# Nanobody substitutions against the pEK499-p136 HEPN domain-containing protein

The nanobody covers a surface of helices and adjoining loops on the pEK499-p136 HEPN domain-containing protein from Eubacteriales, where hydrophobic side chains lie among polar and charged ones. All structures and binding outcomes here are computed, and none has been checked by experiment.

Target sequence: MQISDIKSNQIKPFEIENDKLTRLFSFFLHTAPTIDSASASIIDSGRLQRNWDTFISSVSNDCFVFLAPNCVIERYFEKYNLHNEANINRRSKGFICKRKVNTEKDYECVLRHLRNAIAHSNVYMNDAGNRKYILFEDFNKTKKQSSIILLSQADLARLKKEIMK

Starting nanobody: QVQLVESGGGLVQAGDSLRLSCAASGRSFIDVLMGWFRQAPGKERERVASIIVTDGSTDYADSVKGRFTISRDNAKRTLYLQMNTLKPEDTAVYYCAALTAEGKIYWGQGTQVTVSS

Here is the predicted structure of the unmutated complex.
């Protein structure tokens, strides 16, 4: 299965019948701390950073890339196996996330792109063997791509669990 | 249970404006994402507009951009759709929907909008 095969199966948030998935999406839409969220975050930034570091350690970060706000992310897709022709296997996971500002923290950046992708229905899912893979895409106001994120449903659930500890 | 009730539908002429309302009743829930959908006869239900409740971010279908405006009054727990420059193609039953913090999805019963040429 290729990345392009996942993109053929768009998920629409209001049409999801899987309760586990809708609870995950509600978390990333509402509770997850992003740079754009109200400053009323209930968890302090030091704890959030430690929780993020735990999550990253658990999923291996070889394919996890943060770019400056002015970067063109598509030039990195092939290097990190996130181009359309890339084959999905058990090790397939990663993201390319463009920061909003240079001081945006890693977890804020990823969580912001996840929230935006869900809210704008730029979410795609397909199965490979026993695993469900979810592709998230985010675009800026001029419709230039600002993020691509490939995670299994299990890895997304682990992110939710770890970040709120 | 949360109940969503749409109002404000009716028969109007092309070029007119109409404002739809969606009131939440019953138990108090935290809404996370809300939206307006429409279904014309013989067609599938389609998204018209959505709003993230916490930060007010909106998204629109291309067919309504610049003509329709989604908004929410948080104190009244009421969702609005301001529809300007209506066209016959906008004729449909309009539904509101909400995704709650618990991950539950609720739909209203719908309100008819008919735009005559």
């Amino acid at each position: 299965m290729q990345i392009s095969d996942i993109k053929s199966n768009q998920i629409k948030p209001f049409e999801i019948e899987n309760d586990k998935l809708t609870r995950l999406f509600s978390f990333f839409l509402h509770t997850a701390p992003t740079i754009d969220s109200a400053s009323a975050s209930i968890i302090d930034s030091g704890r959030l950073q430690r929780n993020w570091d735990t999550f990253i350690s658990s999923v291996s970060n070889d394919c996890f890339v943060f770019l400056a706000p002015n970067c063109v992310i598509e030039r990195y897709f092939e290097k990190y196996n996130l181009h359309n022709e890339a084959n999905i296997n058990r090790r397939s996971k990663g993201f390319i996330c463009k920061r909003k500002v240079n001081t945006e923290k890693d977890y804020e950046c990823v969580l912001r792109h996840l929230r935006n992708a869900i809210a704008h229905s730029n979410v795609y899912m397909n199965d490979a063997g026993n695993r469900k893979y979810i592709l998230f895409e985010d675009f800026n106001k001029t419709k230039k791509q600002s993020s691509i994120i490939l995670l299994s449903q299990a890895d997304l659930a682990r992110l939710k669990k770890e970040i709120m500890k | 249970q949360v109940q969503l009730v749409e109002s404000g539908g009716g028969l109007v002429q092309a070029g007119d404006s109409l404002r739809l309302s969606c009131a939440a009743s019953g138990r108090s829930f935290i809404d996370v994402l809300m939206g307006w959908f429409r279904q014309a006869p013989g067609k599938e239900r389609e998204r018209v507009a959505s709003i993230i409740v916490t930060d007010g971010s909106t998204d629109y279908a291309d067919s309504v951009k610049g003509r329709f405006t989604i908004s929410r009054d948080n104190a009244k727990r009421t969702l609005y759709l301001q529809m300007n420059t209506l066209k016959p193609e906008d004729t449909a039953v309009y539904y509101c929907a909400a995704l709650t913090a618990e991950g539950k999805i609720y739909w209203g019963q719908g309100t008819q909008v008919t735009v005559s040429s």

Numbering runs sequentially along each chain and follows no antibody scheme. Substitutions are always in the binder, and each mutant is built from and compared with the incumbent, the best design so far.

## Leu99 to Ile

This mutant is far inferior by the score. Leu99, in CDR3, grazes the target's Phe14, Thr22, Ser26 and Leu29, whereas the isoleucine version has no reliable pose. Isoleucine branches closer to the backbone, which may suit the loop poorly in this sequence.

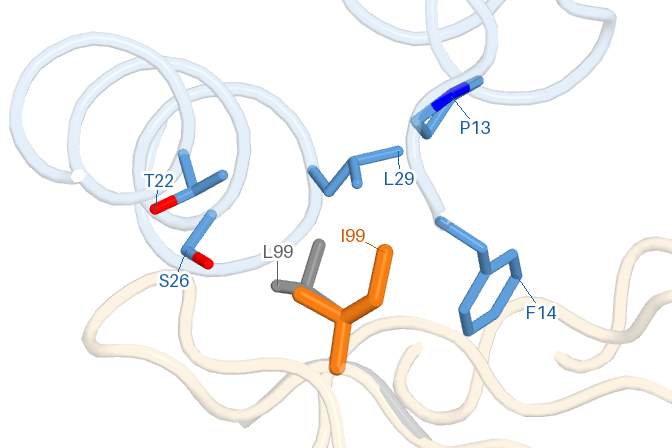
Leu99 to Ile, overlaid on the incumbent's pose near target Phe14, Thr22 and Leu29, with the old side chain gray, the new one orange and target residues blue. These views use one predicted model apiece and draw its polar contacts as dashes; the text follows the consensus of the predictions, so the two can differ.

## Gly103 to Asp

Predicted binding is much weaker. The backbone of Gly103, in CDR3, hydrogen-bonds to the target's Thr22, and the mutant cannot be placed with confidence. A backbone this close to the helix may leave little room for a side chain.

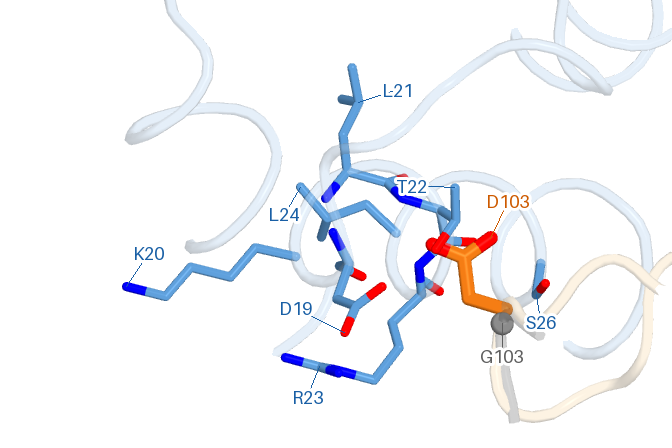
Gly103 to Asp, overlaid on the incumbent's pose near target Asp19, Thr22 and Arg23.

## Asp55 to Thr, Asp59 to Asn and Gly103 to Arg

The combination is markedly inferior by the score, and its pose is uncertain. In CDR2, threonine cannot keep Asp55's salt bridge to target Arg115, while asparagine neutralizes the residue lying against target His120. Arginine may also crowd position 103, but these effects cannot be separated.

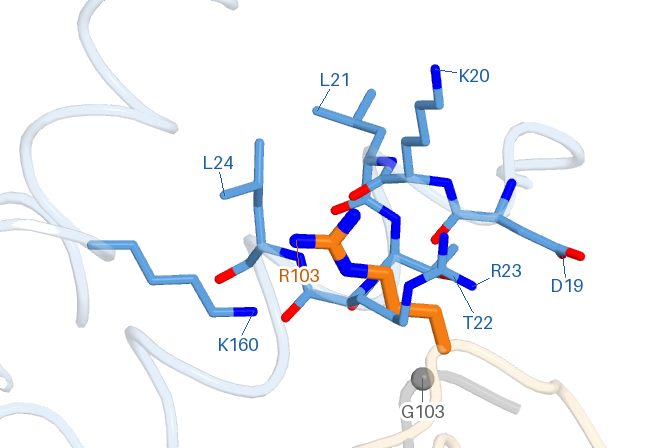
Gly103 to Arg, overlaid on the incumbent's pose near target Asp19, Thr22 and Arg23.

## Val32 to Ile

The mutant is predicted to bind more weakly. Val32, in CDR1, rests against the target's Leu29 and His30. Isoleucine adds only one carbon, yet no dependable pose emerges, suggesting a snug site.

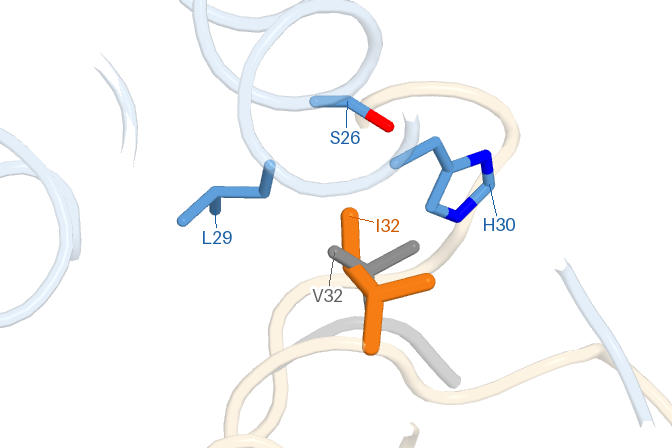
Val32 to Ile beside target Ser26, Leu29 and His30.

## Val32 to His and Asp59 to Tyr

By the score, this pair is far inferior. Rings replace the smaller side chains that meet target Leu29 and His30 (Val32) and His120 (Asp59), and the binder's placement becomes unclear. Either could be too bulky.

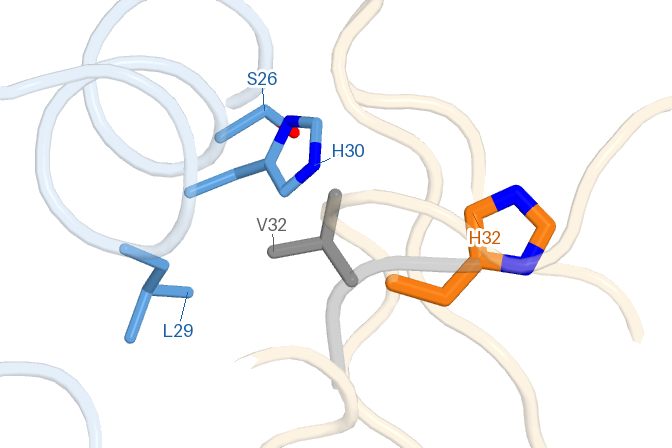
Val32 to His, overlaid on the incumbent's pose near target Ser26, Leu29 and His30.

## Thr58 to Leu

The score is essentially unchanged, and the incumbent stays. Thr58, in CDR2, only brushes target His120, and leucine makes no lasting contact, so its hydrophobic surface apparently finds no partner.

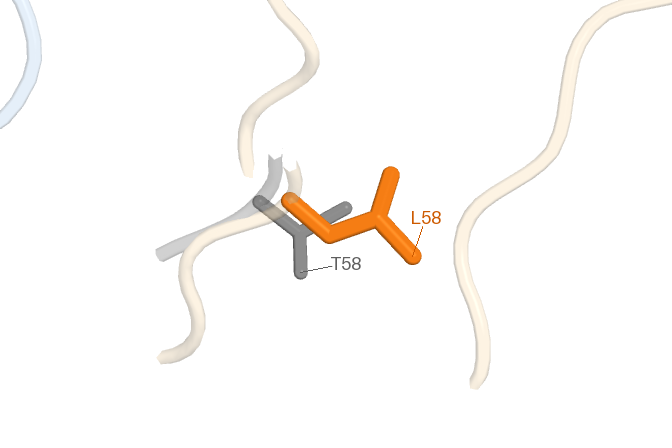
Thr58 to Leu, with no target residue near enough to draw.

## Thr100 to Phe

This mutant is predicted to bind much more weakly. Thr100, in CDR3, makes a backbone hydrogen bond to target Ser26, while the mutant lacks a credible pose. Phenylalanine has the same backbone atoms, so its large ring may act indirectly, by reshaping the loop.

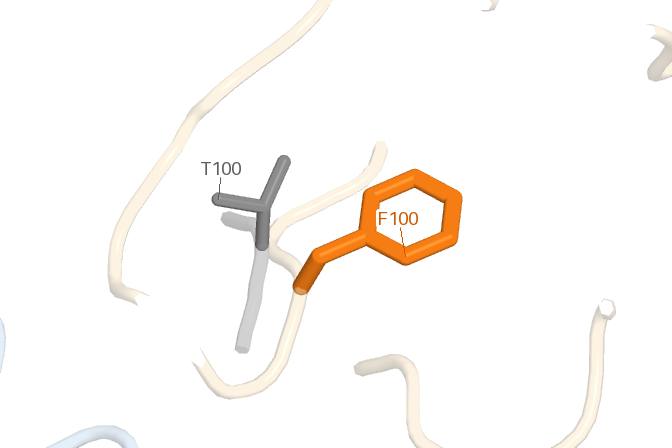
Thr100 to Phe, with no target residue close enough to show.

## Asp59 to Ser, Ala98 to Tyr and Glu102 to Tyr

The result is greatly inferior by the score, with no trustworthy pose. Serine shortens the side chain against target His120. In CDR3, tyrosines replace Ala98 and Glu102, which lightly touch target Phe14 and Arg23 respectively. Added bulk and lost negative charge are both plausible causes.

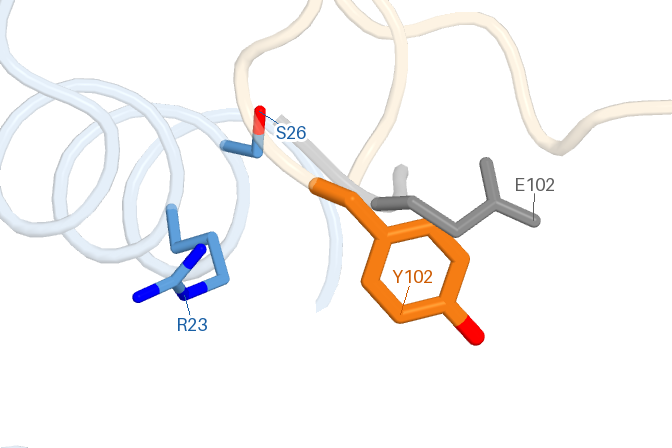
Glu102 to Tyr, overlaid on the incumbent's pose near target Arg23 and Ser26.

## Asp59 to Arg, Ala97 to Gly and Glu102 to Val

Weaker binding is predicted, and the pose is unresolved. Arginine reverses the charge beside target His120, glycine removes the CDR3 methyl group that meets target Phe14, and valine removes the acid near target Arg23. Any of them could contribute.

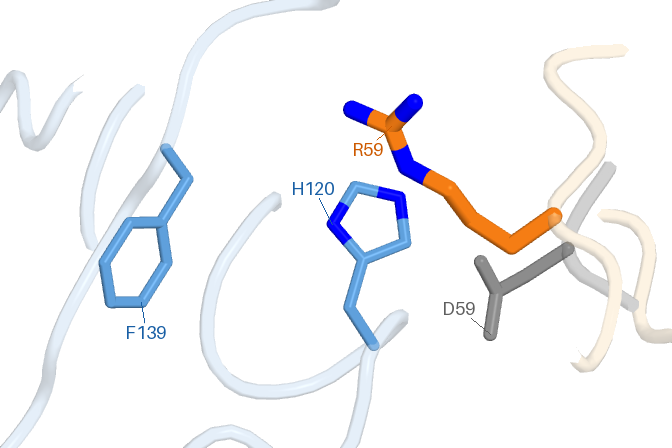
Asp59 to Arg near target His120 and Phe139.

## Val32 to Gln, Ala97 to Met and Ala98 to Ile

This mutant proves far inferior by the score and cannot be positioned reliably. Glutamine brings a longer, polar group to the contact with target Leu29 and His30, while both alanines near target Phe14 grow. Overfilling is a reasonable, though unproven, explanation.

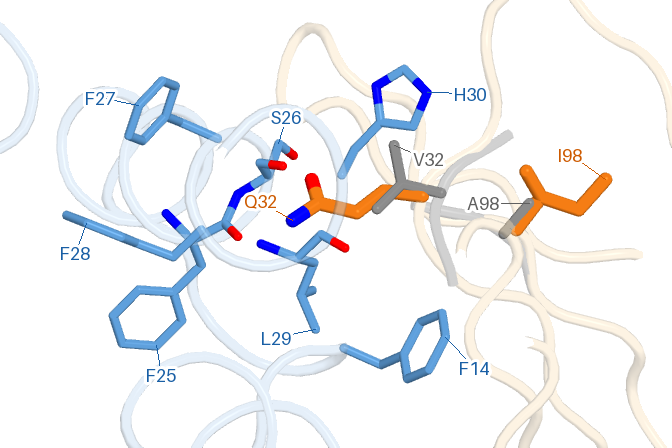
Val32 to Gln and Ala98 to Ile, overlaid on the incumbent's pose near target Phe14, Leu29 and His30.

## Phe29 to Val and Ile30 to Thr

The pair is superior by the score and becomes the incumbent. In CDR1, neither phenylalanine nor valine at position 29 holds a target contact, and Thr30 skims target His30 just as Ile30 does. The contacts therefore do not explain the gain, although shedding hydrophobic bulk might help the loop settle.

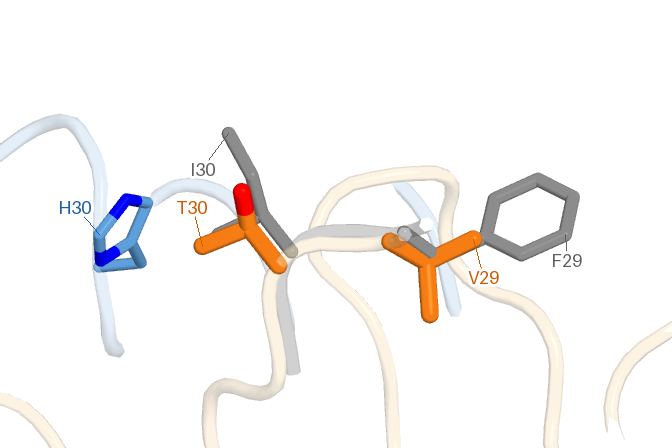
Phe29 to Val and Ile30 to Thr near target His30.

## Thr30 to Ile, Leu33 to Lys and Thr54 to Ala

Binding is predicted to be far weaker, with no convincing pose. Leu33, in CDR1, nestles against target Phe14, Leu29 and Ala119, where burying a lysine's charge would probably be costly. However, the mutant also trims Thr54, the CDR2 residue against target His30, and reverts position 30 at the edge of that histidine, so lysine cannot take sole blame.

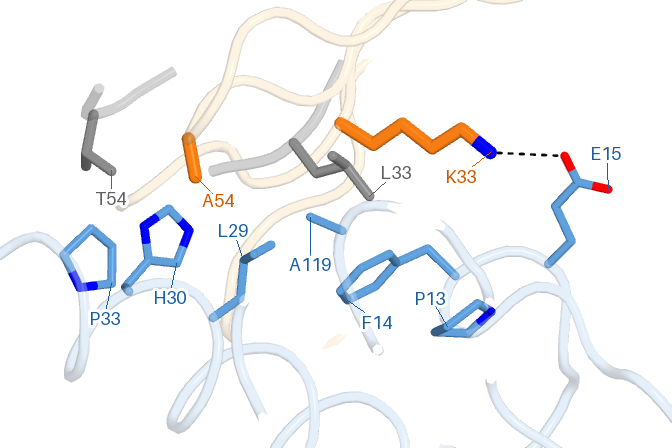
Leu33 to Lys and Thr54 to Ala among target Phe14, Leu29, His30 and Ala119.

## Ile52 to Leu

This mutant is predicted to bind more tightly and takes over as incumbent. Ile52, in CDR2, lies against target Arg115 and Ala119; leucine keeps Arg115 but exchanges Ala119 for Leu29. Binder Ile105 also picks up packing against target Thr22. Moving the branch outward seems to let the side chain reach a larger hydrophobic partner.

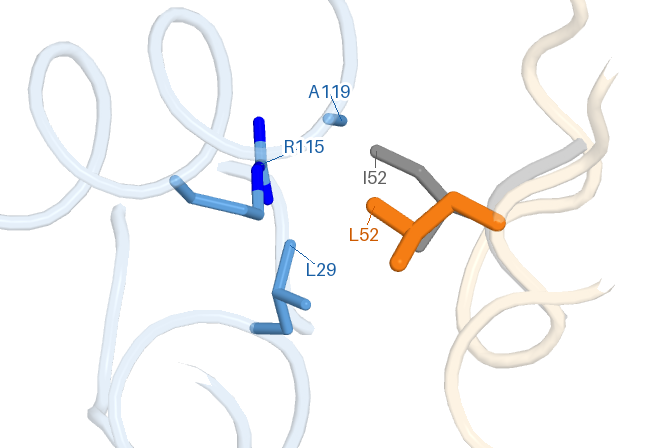
Ile52 to Leu among target Leu29, Arg115 and Ala119.

## Ala97 to Ile

The mutant is inferior by the score. Like alanine, isoleucine contacts target Phe14, and binder Leu99 now presses on that ring too, but the framework residue Trp107 loses its packing there. The larger side chain appears to gain room at the tryptophan's expense.

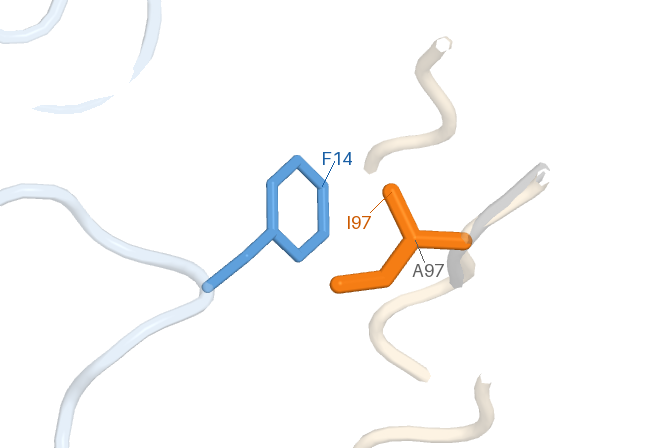
Ala97 to Ile beside target Phe14.

## Leu99 to Ile in the Leu52 background

Much weaker binding is again predicted. Leu99 makes glancing contact with target Phe14, Thr22 and Leu29, and isoleucine leaves the pose undetermined. The substitutions adopted so far do not accommodate it.

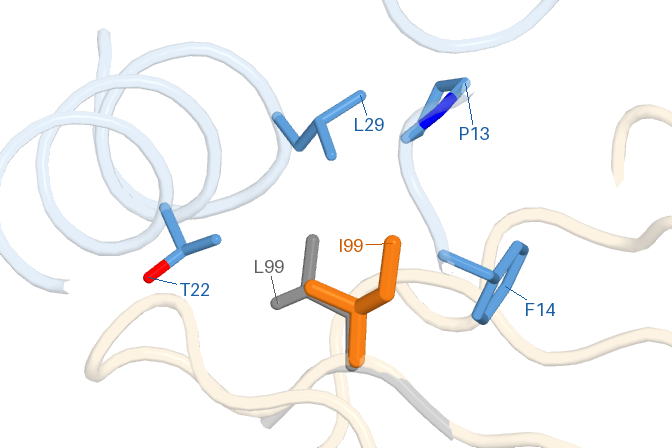
Leu99 to Ile, overlaid on the incumbent's pose near target Pro13, Phe14, Thr22 and Leu29.

## Ser50 to Ala, Leu99 to Ile and Thr100 to Ser

This combination is superior by the score and is carried forward whole. Ile99 packs against target Pro13 and Phe14, replacing leucine's light contacts, and binder Ile105 reaches target Ile16. Ser100 keeps the backbone hydrogen bond to target Ser26, while Ala50, in CDR2, gives up serine's faint contact with target Ala119.

Since Ile99 alone fares badly, its effect depends on one or both companions. An unbranched neighbor at position 100 may give the loop freedom to seat it, but no mutant isolates that contribution.

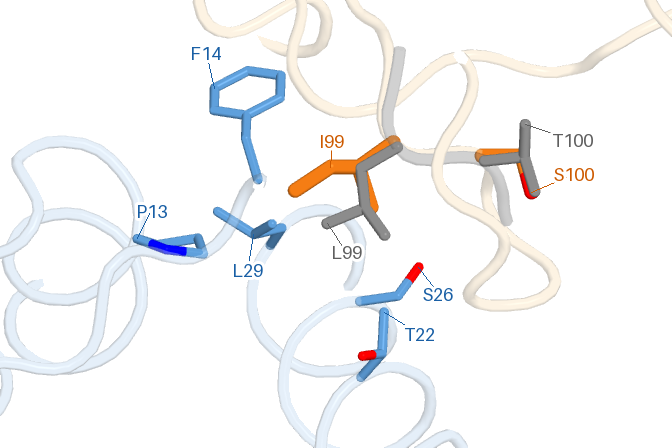
Leu99 to Ile and Thr100 to Ser near target Pro13, Phe14, Thr22, Ser26 and Leu29.

## Gly35 to Thr and Gly103 to Thr

The score marks this mutant as far inferior, and no firm pose is found. Gly35, in CDR1, just reaches target Phe14, and Gly103 now skirts target Thr22, Arg23 and Ser26. Threonine could crowd either site or restrict the backbone.

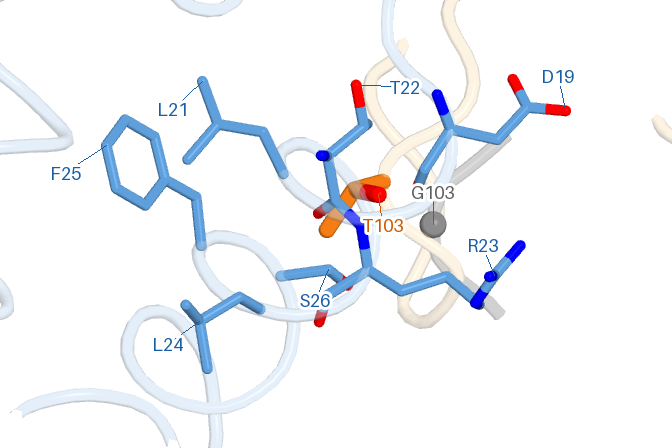
Gly103 to Thr, overlaid on the incumbent's pose near target Thr22, Arg23 and Ser26.

## Ala97 to Arg, Glu102 to Gln and Gly103 to Gln

The mutant is predicted to bind far more weakly. It adopts a different pose, in which none of the new residues holds a target contact. Ala97's packing against target Phe14 is gone, as are the light contacts of positions 102 and 103 around target Arg23 and Ser26. Extra bulk at 97 or 103 may exclude the original arrangement.

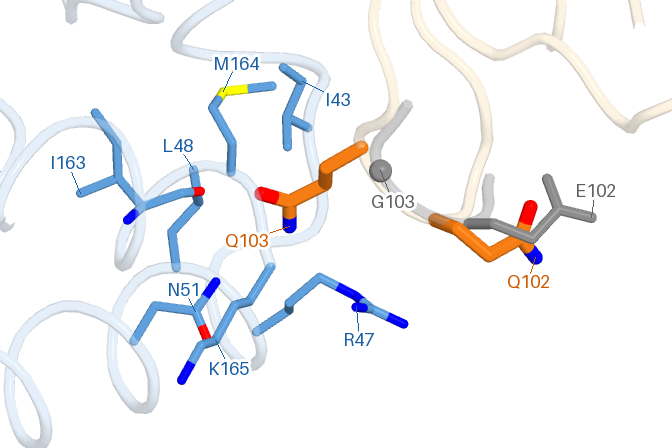
Glu102 to Gln and Gly103 to Gln, with the incumbent overlaid on the new pose, near target Ile43, Arg47, Asn51 and Met164.

## The resulting design

The best design carries Phe29 to Val, Ile30 to Thr, Ser50 to Ala, Ile52 to Leu, Leu99 to Ile and Thr100 to Ser. It is far superior to the start by the score, and its interface is predicted with confidence.

Final nanobody: QVQLVESGGGLVQAGDSLRLSCAASGRSVTDVLMGWFRQAPGKERERVAAILVTDGSTDYADSVKGRFTISRDNAKRTLYLQMNTLKPEDTAVYYCAAISAEGKIYWGQGTQVTVSS

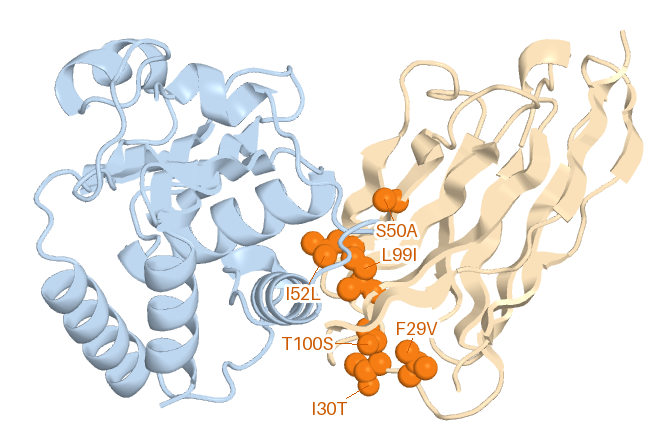
The final complex, with the target pale blue, the binder pale orange and side chains that differ from the start as orange spheres.

## What the target wants from a binder

The predictions favor a closely fitted hydrophobic cluster around target Phe14, formed by binder Leu33, Phe37, Ala97, Ile99, Ile105 and Trp107. Ala97 is best left small, and Ile99 is favored only in the company of Ala50 and Ser100. Target Leu29 takes aliphatic side chains at binder positions 32, 33 and 52, with valine preferred at 32 and leucine at 52. Binder Val32 and Thr54 cover target His30, and the smaller Val29 and Thr30 are favored together nearby.

Polar contacts complete the modelled interface. Binder Asp55 and Lys104 form salt bridges with target Arg115 and Asp19 respectively, and binder Asp59 rests against target His120. The backbones of binder Ser100 and Ala101 hydrogen-bond to target Ser26. In the framework, Arg47 bonds to target Ser121 and the Ala119 backbone, and Trp107 to the Phe14 backbone. These contacts are worth preserving, although their individual contributions are untested.

The predictions chiefly disfavor added bulk: a larger residue at 32 or 97, an aromatic ring at 100, or a side chain at 103. Charge within the hydrophobic cluster also looks unfavorable, though it appears only in combined mutants. Every predicted gain comes from side chains of the same size or smaller.